# An antibody Fv against a betaproteobacterial SCP domain

A loop aspartate, set between a glycine and a tryptophan, marks this site on an SCP domain-containing protein from Betaproteobacteria. All structures and outcomes described here are computational predictions, not laboratory measurements.

Target sequence: MNHRIAPVTLAFFSAIAVAQDRPRSADEQLIRMVNAYRVEQGLNPVASSPSLTQVAVDHVKDLERMPPNGQCNNHSWSSAGDWTSCCYTADHAQARCMWDKPREITGGVYRGNGYEIAHHGSGVTPETALRGWQSSSGHNSVIVNNGKWADVHWKAIGAAVSEHYAVVWFGKEADPAIGR

Starting Fv: VH: EVQLQQSGPELVQPGASVKISCKTSGYSSDYYNYHWVKQSHGKSLEWIGGILRYSGITSYKQSFKDKATLTVDKSSSTAYMELNSLTSEDSAVYYCATNRHRYWGQGTLVTVSA VL: DILLTQSPAILSVSPGERVSFSCRASQSIGNYLHWFQQRINGSPRLLIEYADKLQSGIPSRFSGSGSGTDFTLTINSVESEDIADYYCQQTNQLPLTFGSGTKLEIK

A model of the two together, with the target as the first chain:
């Protein structure tokens, strides 16, 4: 059994940024790792959703540029982008803000509710984010469908990773954009 | 403040194609997804389709699926709509707008001459 | 497709009057109904989002109400700059659709 101490890579600062686009590899890796964890726990993998990944990408960009503070946790959205802002508080009083984001962000392509788990740290990677969620019973319950999530069947998953944040979005409806 | 700047008017013959551009400028120009809207002279607004800039997912009204092709150049924050096989029925003003329709381009007049 | 029926097609009023624009959806669309103003030779301008959310920079004389199938845009005291066409739009489902519009004229 190997324990990799993955000294990963620090970002390559020298190069001219090759394309302006965010690298997709970490986003895809996070989805694969979450699904591998689900399979290890006896669950089916969740289909990768381009729609929910769009939501995830927009959210990590917002979190990096407009970090929430005070009562507003990392499910919050600022007023700086093309979406409805909200201050998401620990009591989940603004749950509709989260549920409505997939429809709002995708312009109606994904009409189901969305459900987010979020991670904040320095030097975030898919591995550090997943470890953080596994060690938190609330986040772990979302991933592996136990506790109050026991009767939920995820049909769509999206993810995004940035320098200080990672988010995963789950949905109960299949993504109609897959295969289209 | 965000601005959408469209390419200029087009006068074309039937059967031609046109490609209209829509460049987003301003702070956070990389947040925006795009919709395109047709307005024939003296008529209401008609949604053509939309595109999500990161994923490239497109959606089209059925009547435009074979008429319009939506693309985005992420590096320049420029959305494009190509209209093919133009007929006089395609003469209209075409708008781009952000996903929530808070920001609109100035419109591009396409005239298909007989 | 969801049909949005706007009535009347033309509203002709004097300055200072209160005016209401009607938009009726062919099926329930919750609050996913938005109102736009389009002045002659201008681009559409978002006035009201989600039935009743007045947009930044829009005068407070504009308001919106309704849910489900019946929606109203109101101008409490019409001004000459309000001469325009007014459109409703639904975003409850694809394809997105607009109403046929109501033209506001000032007597």
């Amino acid at each position: 059994m190997n324990h990799r101490i993955a000294p990963v890579t620090l970002a390559f600062f020298s190069a001219i940024a090759v394309a302006q686009d965010r690298p997709r590899s970490a986003d895809e890796q996070l989805i694969r790792m979450v699904n591998a964890y689900r399979v290890e726990q006896g669950l089916n993998p969740v289909a990768s959703s381009p729609s929910l990944t769009q939501v995830a990408v927009d959210h990590v960009k917002d979190l990096e540029r407009m970090p929430p503070n005070g009562q507003c946790n990392n499910h919050s959205w600022s007023s700086a982008g093309d979406w409805t802002s909200c201050c998401y508080t620990a009591d989940h009083a603004q749950a509709r803000c989260m549920w409505d984001k997939p429809r709002e962000i995708t312009g109606g392509v994904y009409r189901g509710n969305g459900y987010e788990i979020a991670h904040h740290g320095s030097g975030v990677t898919p591995e550090t984010a997943l470890r953080g969620w596994q060690s938190s019973s609330g986040h772990n319950s979302v991933i592996v469908n136990n506790g109050k999530w026991a009767d939920v069947h995820w049909k769509a998953i999206g993810a995004a990773v940035s320098e200080h944040y990672a988010v995963v979005w789950f949905g109960k409806e299949a993504d109609p954009a897959i295969g289209r | 403040e965000v601005q959408l700047q469209q390419s200029g008017p087009e006068l074309v013959q039937p059967g031609a194609s046109v490609k209209i551009s829509c460049k987003t400028s301003g702070y956070s120009s990389d947040y925006y997804n795009y919709h395109w809207v047709k307005q024939s002279h003296g008529k209401s607004l008609e949604w053509i389709g939309g595109i999500l800039r990161y994923s490239g997912i497109t959606s089209y009204k059925q009547s435009f699926k074979d008429k319009a092709t939506l693309t985005v150049d992420k590096s320049s924050s420029t959305a494009y709509m190509e209209l093919n096989s133009l007929t006089s029925e395609d003469s209209a003003v075409y708008y781009c707008a952000t996903n929530r329709h808070r920001y609109w381009g100035q419109g591009t007049l396409v005239t298909v001459s007989a | 497709d969801i049909l949005l029926t706007q009535s009347p097609a033309i509203l002709s009023v004097s300055p200072g009057e209160r005016v209401s624009f009607s938009c009726r959806a062919s099926q329930s669309i919750g609050n996913y109904l938005h109102w736009f103003q389009q002045r002659i030779n201008g681009s559409p301008r978002l006035l009201i989002e989600y039935a009743d959310k007045l947009q930044s920079g829009i005068p407070s004389r504009f308001s919106g109400s309704g849910s489900g199938t019946d929606f109203t845009l109101t101008i409490n005291s019409v001004e000459s700059e309000d001469i325009a066409d007014y459109y409703c739009q639904q975003t409850n489902q694809l394809p997105l659709t607009f109403g046929s519009g109501t033209k506001l004229e000032i007597k």

Binder residues carry H: or L: for the heavy or light chain, and target residues have no prefix. Numbering is sequential along each chain. Each mutant is compared with the parent sequence, the best design up to that point.

## CDR-H1 and CDR-H2

H:R53F + H:Y54F is predicted to diminish binding sharply. In CDR-H2, H:R53 sits near the like-charged K61, and its replacement only grazes Q54. H:F54 packs against R24, Q54 and V57 but lacks the tyrosine's hydrogen bonds to D27 and Q54. These losses may outweigh any relief of repulsion, though the two changes cannot be separated.

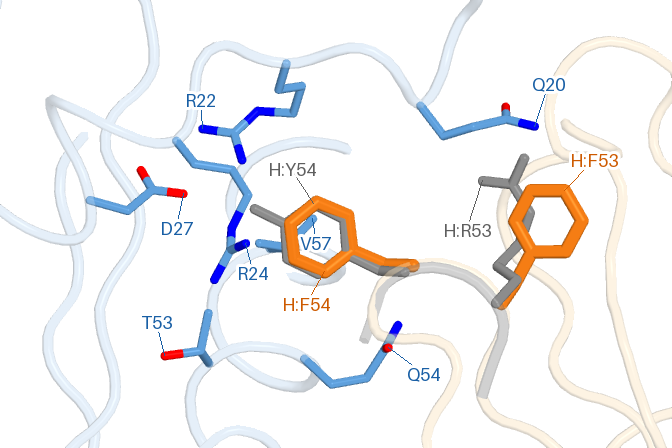
H:R53F + H:Y54F near D27, Q54 and V57, with old side chains in gray, new ones in orange and target residues in blue. In every panel, a dashed line is a polar contact in that particular model; some don't hold up in repeat predictions, and the text doesn't count them.

With H:Y32K + H:Y54I, predicted binding falls steeply. The parent's tyrosines rest against D82 from CDR-H1 and V57 from CDR-H2. Lysine could in principle pair with D82, but both rings are gone and the mutant cannot be placed reliably on the target.

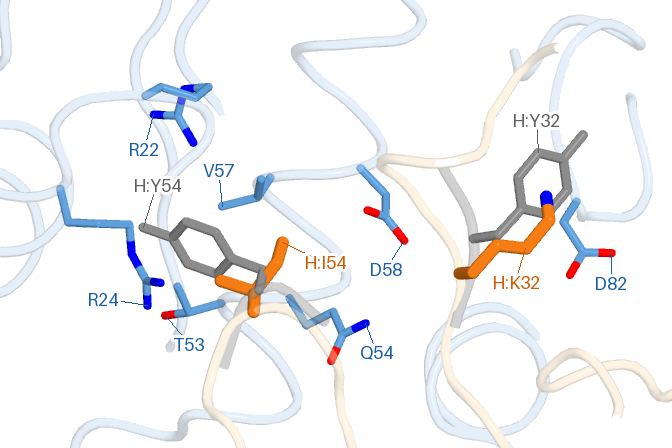
H:Y32K + H:Y54I with Q54, V57 and D82.

H:D30F is predicted to diminish binding. The CDR-H1 aspartate forms salt bridges with K61 and R65, whereas phenylalanine only packs against R65. The hydrogen bond from H:Y54 to D27 also disappears. This basic patch appears to prefer a carboxylate to a hydrophobic ring.

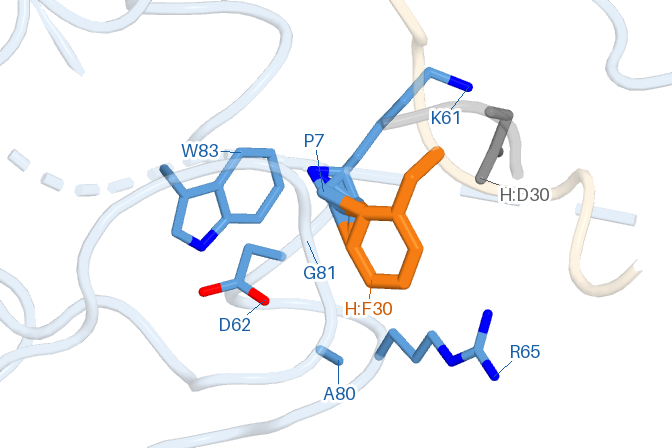
H:D30F with K61 and R65.

H:L52A is expected to diminish binding greatly. The CDR-H2 leucine lies against Q54 and T106, and alanine yields no dependable model of the complex. A methyl group is probably too small to fill the space between them.

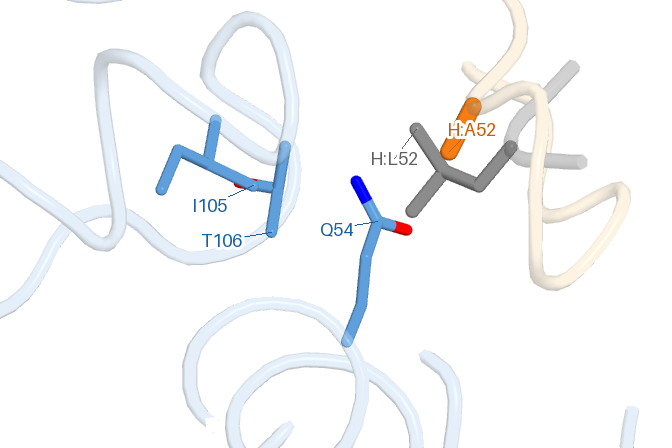
H:L52A with Q54, I105 and T106.

A large predicted loss of binding follows H:Y32L. The tyrosine's packing against D82 gives way to an uncertain binding arrangement. Since this change stands alone, it suggests that a branched aliphatic side chain cannot substitute for the flat ring.

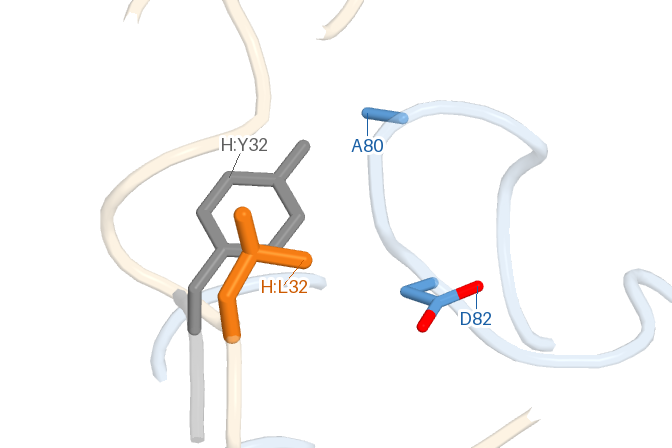
H:Y32L with A80 and D82.

## The G108 loop and the heavy-chain contacts

L:L94G is predicted to diminish binding. In CDR-L3, leucine covers G108 and V109, while glycine scarcely reaches G108. The heavy chain gains some contacts, but backbone hydrogen bonds from H:S55 to Q54, H:N99 to D82 and L:N92 to R111 are lost. The leucine may help seat the whole Fv.

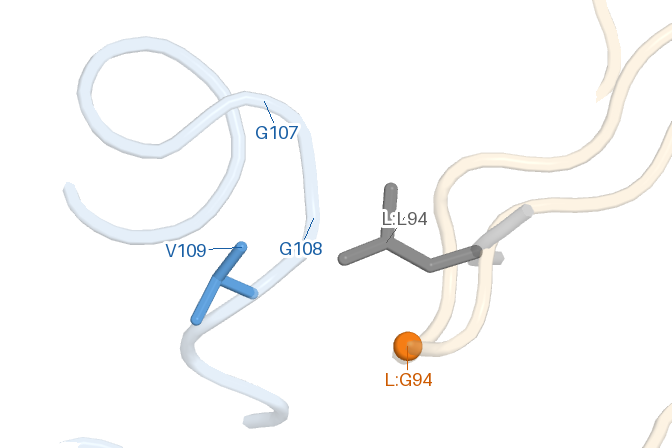
L:L94G with G107, G108 and V109.

For H:Y32P + H:N99K, the prediction is severely diminished binding. In the parent, H:N99 of CDR-H3 hydrogen-bonds to D82 and the backbone of E104 and I105. The mutant has no reliable placement. Proline removes the ring at H:32 and constrains the backbone, which could account for the loss without implicating the lysine.

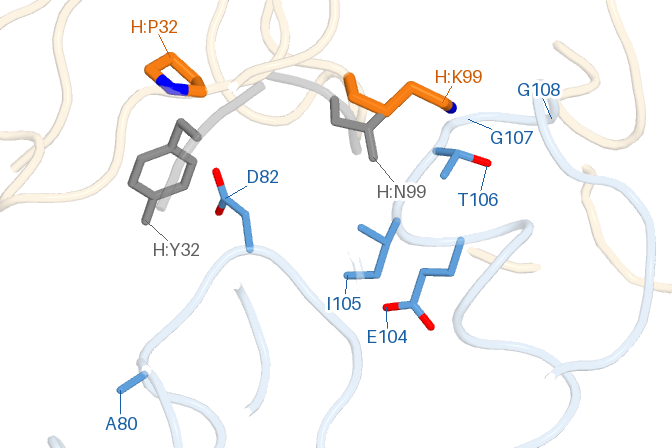
H:Y32P + H:N99K with D82, E104 and I105.

H:L52Y + H:S55L is predicted to diminish binding markedly. The original leucine packs against Q54 and T106, and the serine's backbone hydrogen-bonds to Q54. Enlarging both may crowd CDR-H2 against the target, but the modelled complex is too uncertain to show this. None of the changes so far is retained.

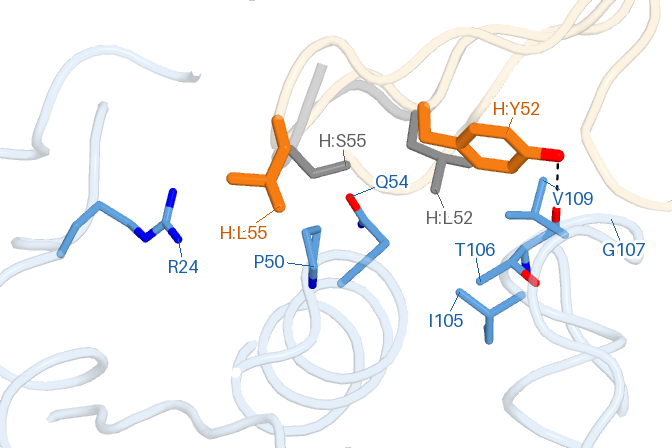
H:L52Y + H:S55L with P50, Q54 and T106.

H:Y31L is predicted to boost binding and enters the parent sequence. Leucine keeps the tyrosine's packing against K61, R65 and W83 while giving up A80 and G81. H:S28 gains a hydrogen bond to the A80 backbone, although H:D30 loses its salt bridge to K61. A smaller hydrophobic group may let CDR-H1 settle more comfortably.

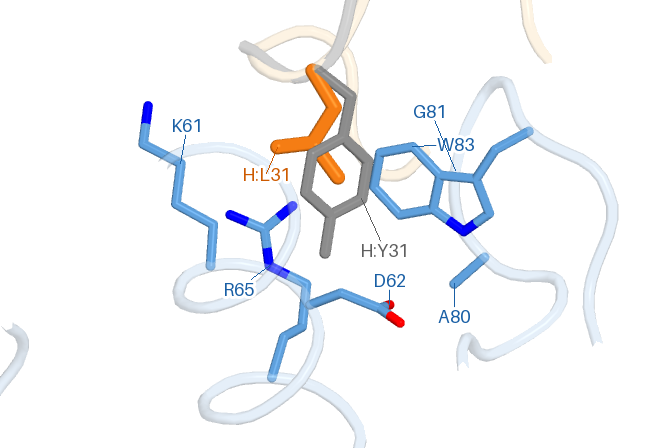
H:Y31L with K61, R65, A80, G81 and W83.

Predicted binding diminishes with H:Y54G + L:L94V, and the pair is set aside. Glycine keeps a backbone hydrogen bond to Q54 but loses the one to R24 and the packing against V57. Valine still touches V109 and makes a backbone hydrogen bond with G108. Elsewhere, L:E49 approaches the like-charged E104. Lost packing and this repulsion may both contribute.

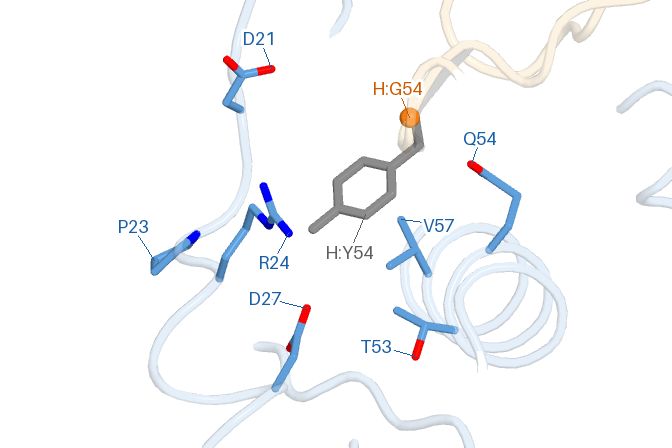
H:Y54G with R24, Q54 and V57.

## The R103 side and the D82 loop

L:Y32F + L:L96Y is predicted to diminish binding strongly and is not kept. The CDR-L1 ring packs against R103 with or without its hydroxyl. In CDR-L3, L:L96 only brushes G107, whereas tyrosine packs against it and hydrogen-bonds to the G107 and G108 backbone. L:N92 loses its hydrogen bond to R111, but the contacts do not readily explain so large a drop.

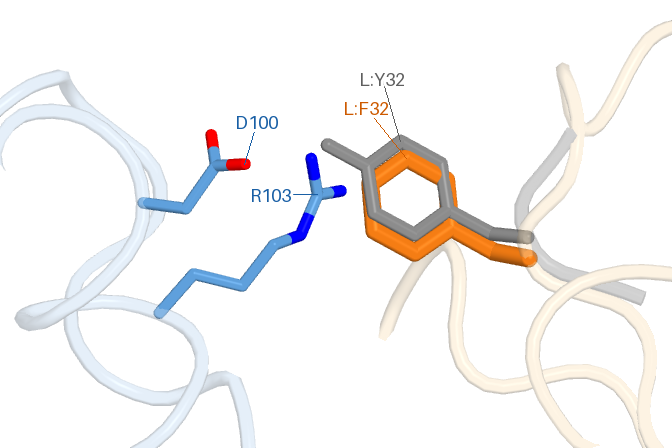
L:Y32F with D100 and R103.

H:S28N + H:N99K is predicted to boost binding, and both changes are carried forward. H:N28 preserves the hydrogen bond to R65 and packs against A80 instead of bonding to its backbone. H:K99 leaves E104 and I105 for the S79 backbone, keeps its backbone hydrogen bond to D82 and packs against that residue. H:L31 and H:Y32 also gain contacts with A80, suggesting a closer fit around this loop. Lysine is thus compatible with the site, although its own contribution is not isolated.

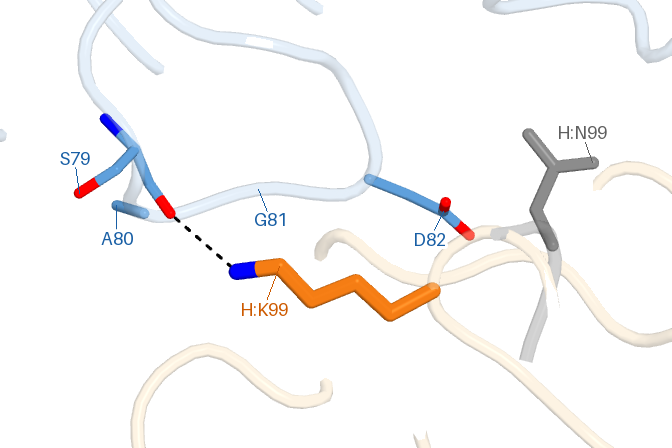
H:N99K with S79, A80, G81 and D82, the old binder being superposed on the new pose.

A boost in predicted binding accompanies L:N92D + L:Q93E, which also joins the parent sequence. L:D92 retains the backbone hydrogen bond to R111 and adds a backbone hydrogen bond and a salt bridge to R103. L:E93, like the glutamine, hardly meets R111. Negative charge in CDR-L3 plausibly complements these arginines, with the aspartate making the more direct contact.

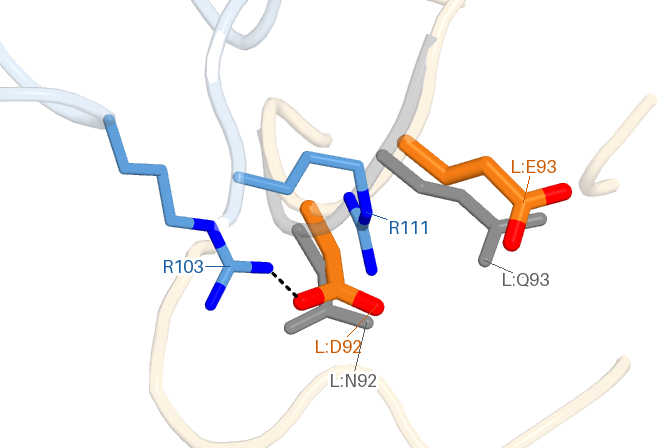
L:N92D + L:Q93E with R103 and R111.

H:Y32F + H:R53L is predicted to boost binding and is adopted. Phenylalanine gives up the hydrogen bond to the A80 backbone but still lies against G81 and D82, so the ring seems to matter more than the hydroxyl. Neither residue at H:53 makes a lasting target contact. Removing a positive charge near K61 may help, but the contacts leave the gain unexplained.

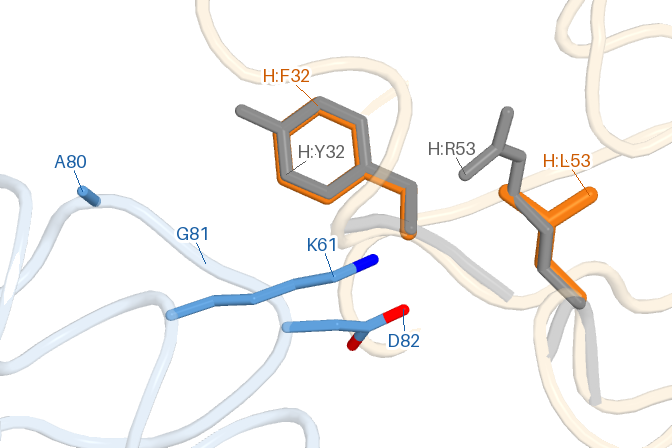
H:Y32F + H:R53L with K61, A80, G81 and D82.

H:F32I + H:I57L is predicted to diminish binding drastically and is discarded. In the parent, H:F32 packs against G81 and D82, and H:I57 of CDR-H2 against P50, V109 and A177. The mutant has no trustworthy binding arrangement. This fits the other non-aromatic replacements at H:32 and leaves the effect of H:I57L unresolved.

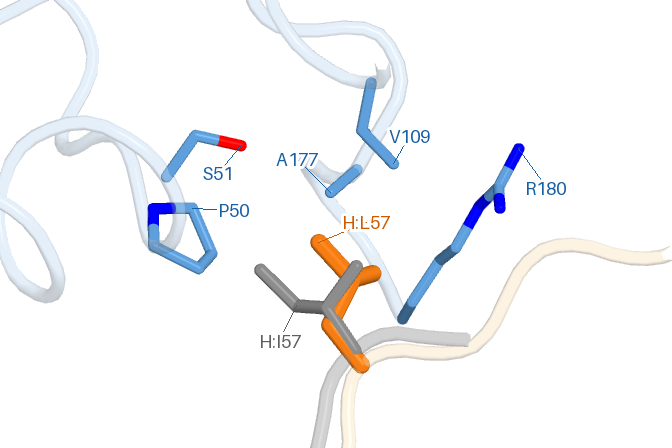
H:I57L with P50, V109 and A177, the mutant being superposed on the parent's pose.

## The interface as a whole

The best design carries H:S28N + H:Y31L + H:Y32F + H:R53L + H:N99K + L:N92D + L:Q93E. Its interface is modelled with confidence, and it is predicted to bind far better than the starting Fv.

Final Fv: VH: EVQLQQSGPELVQPGASVKISCKTSGYNSDLFNYHWVKQSHGKSLEWIGGILLYSGITSYKQSFKDKATLTVDKSSSTAYMELNSLTSEDSAVYYCATKRHRYWGQGTLVTVSA VL: DILLTQSPAILSVSPGERVSFSCRASQSIGNYLHWFQQRINGSPRLLIEYADKLQSGIPSRFSGSGSGTDFTLTINSVESEDIADYYCQQTDELPLTFGSGTKLEIK

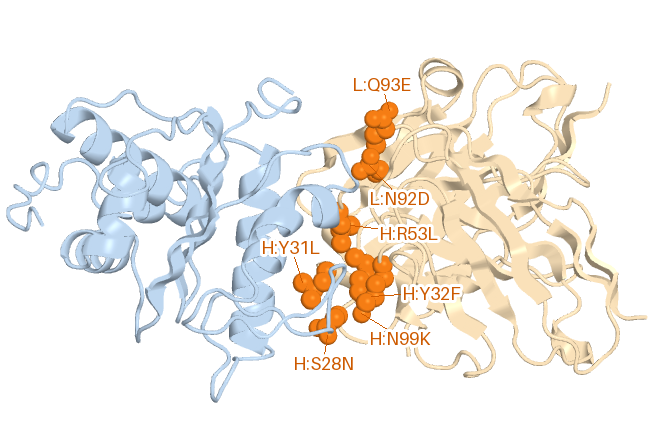
The final complex, with the target in pale blue, the binder in pale orange and side chains that differ from the start as orange spheres.

Around the D82 loop, the predictions favor an aromatic ring at H:32 and leucine over tyrosine at H:31, against K61 and W83. H:K99 and H:R100 hydrogen-bond to this loop, and the arginine also forms a salt bridge with D82. The basic patches on either side suit carboxylates: H:D30 for K61 and R65, and L:D92 for R103 and R111.

The predictions also favor keeping leucine at H:52, between Q54 and T106, and at L:94, over G108 and V109. Tyrosine at H:54 is worth retaining against V57, although it is only ever replaced alongside another change. They argue against a non-aromatic residue at H:32, exchanging the H:30 charge for a hydrophobic ring, and stripping the side chain at H:52 or L:94. Added bulk at H:52, H:55 or L:96 also warrants caution, on the weaker evidence of paired changes.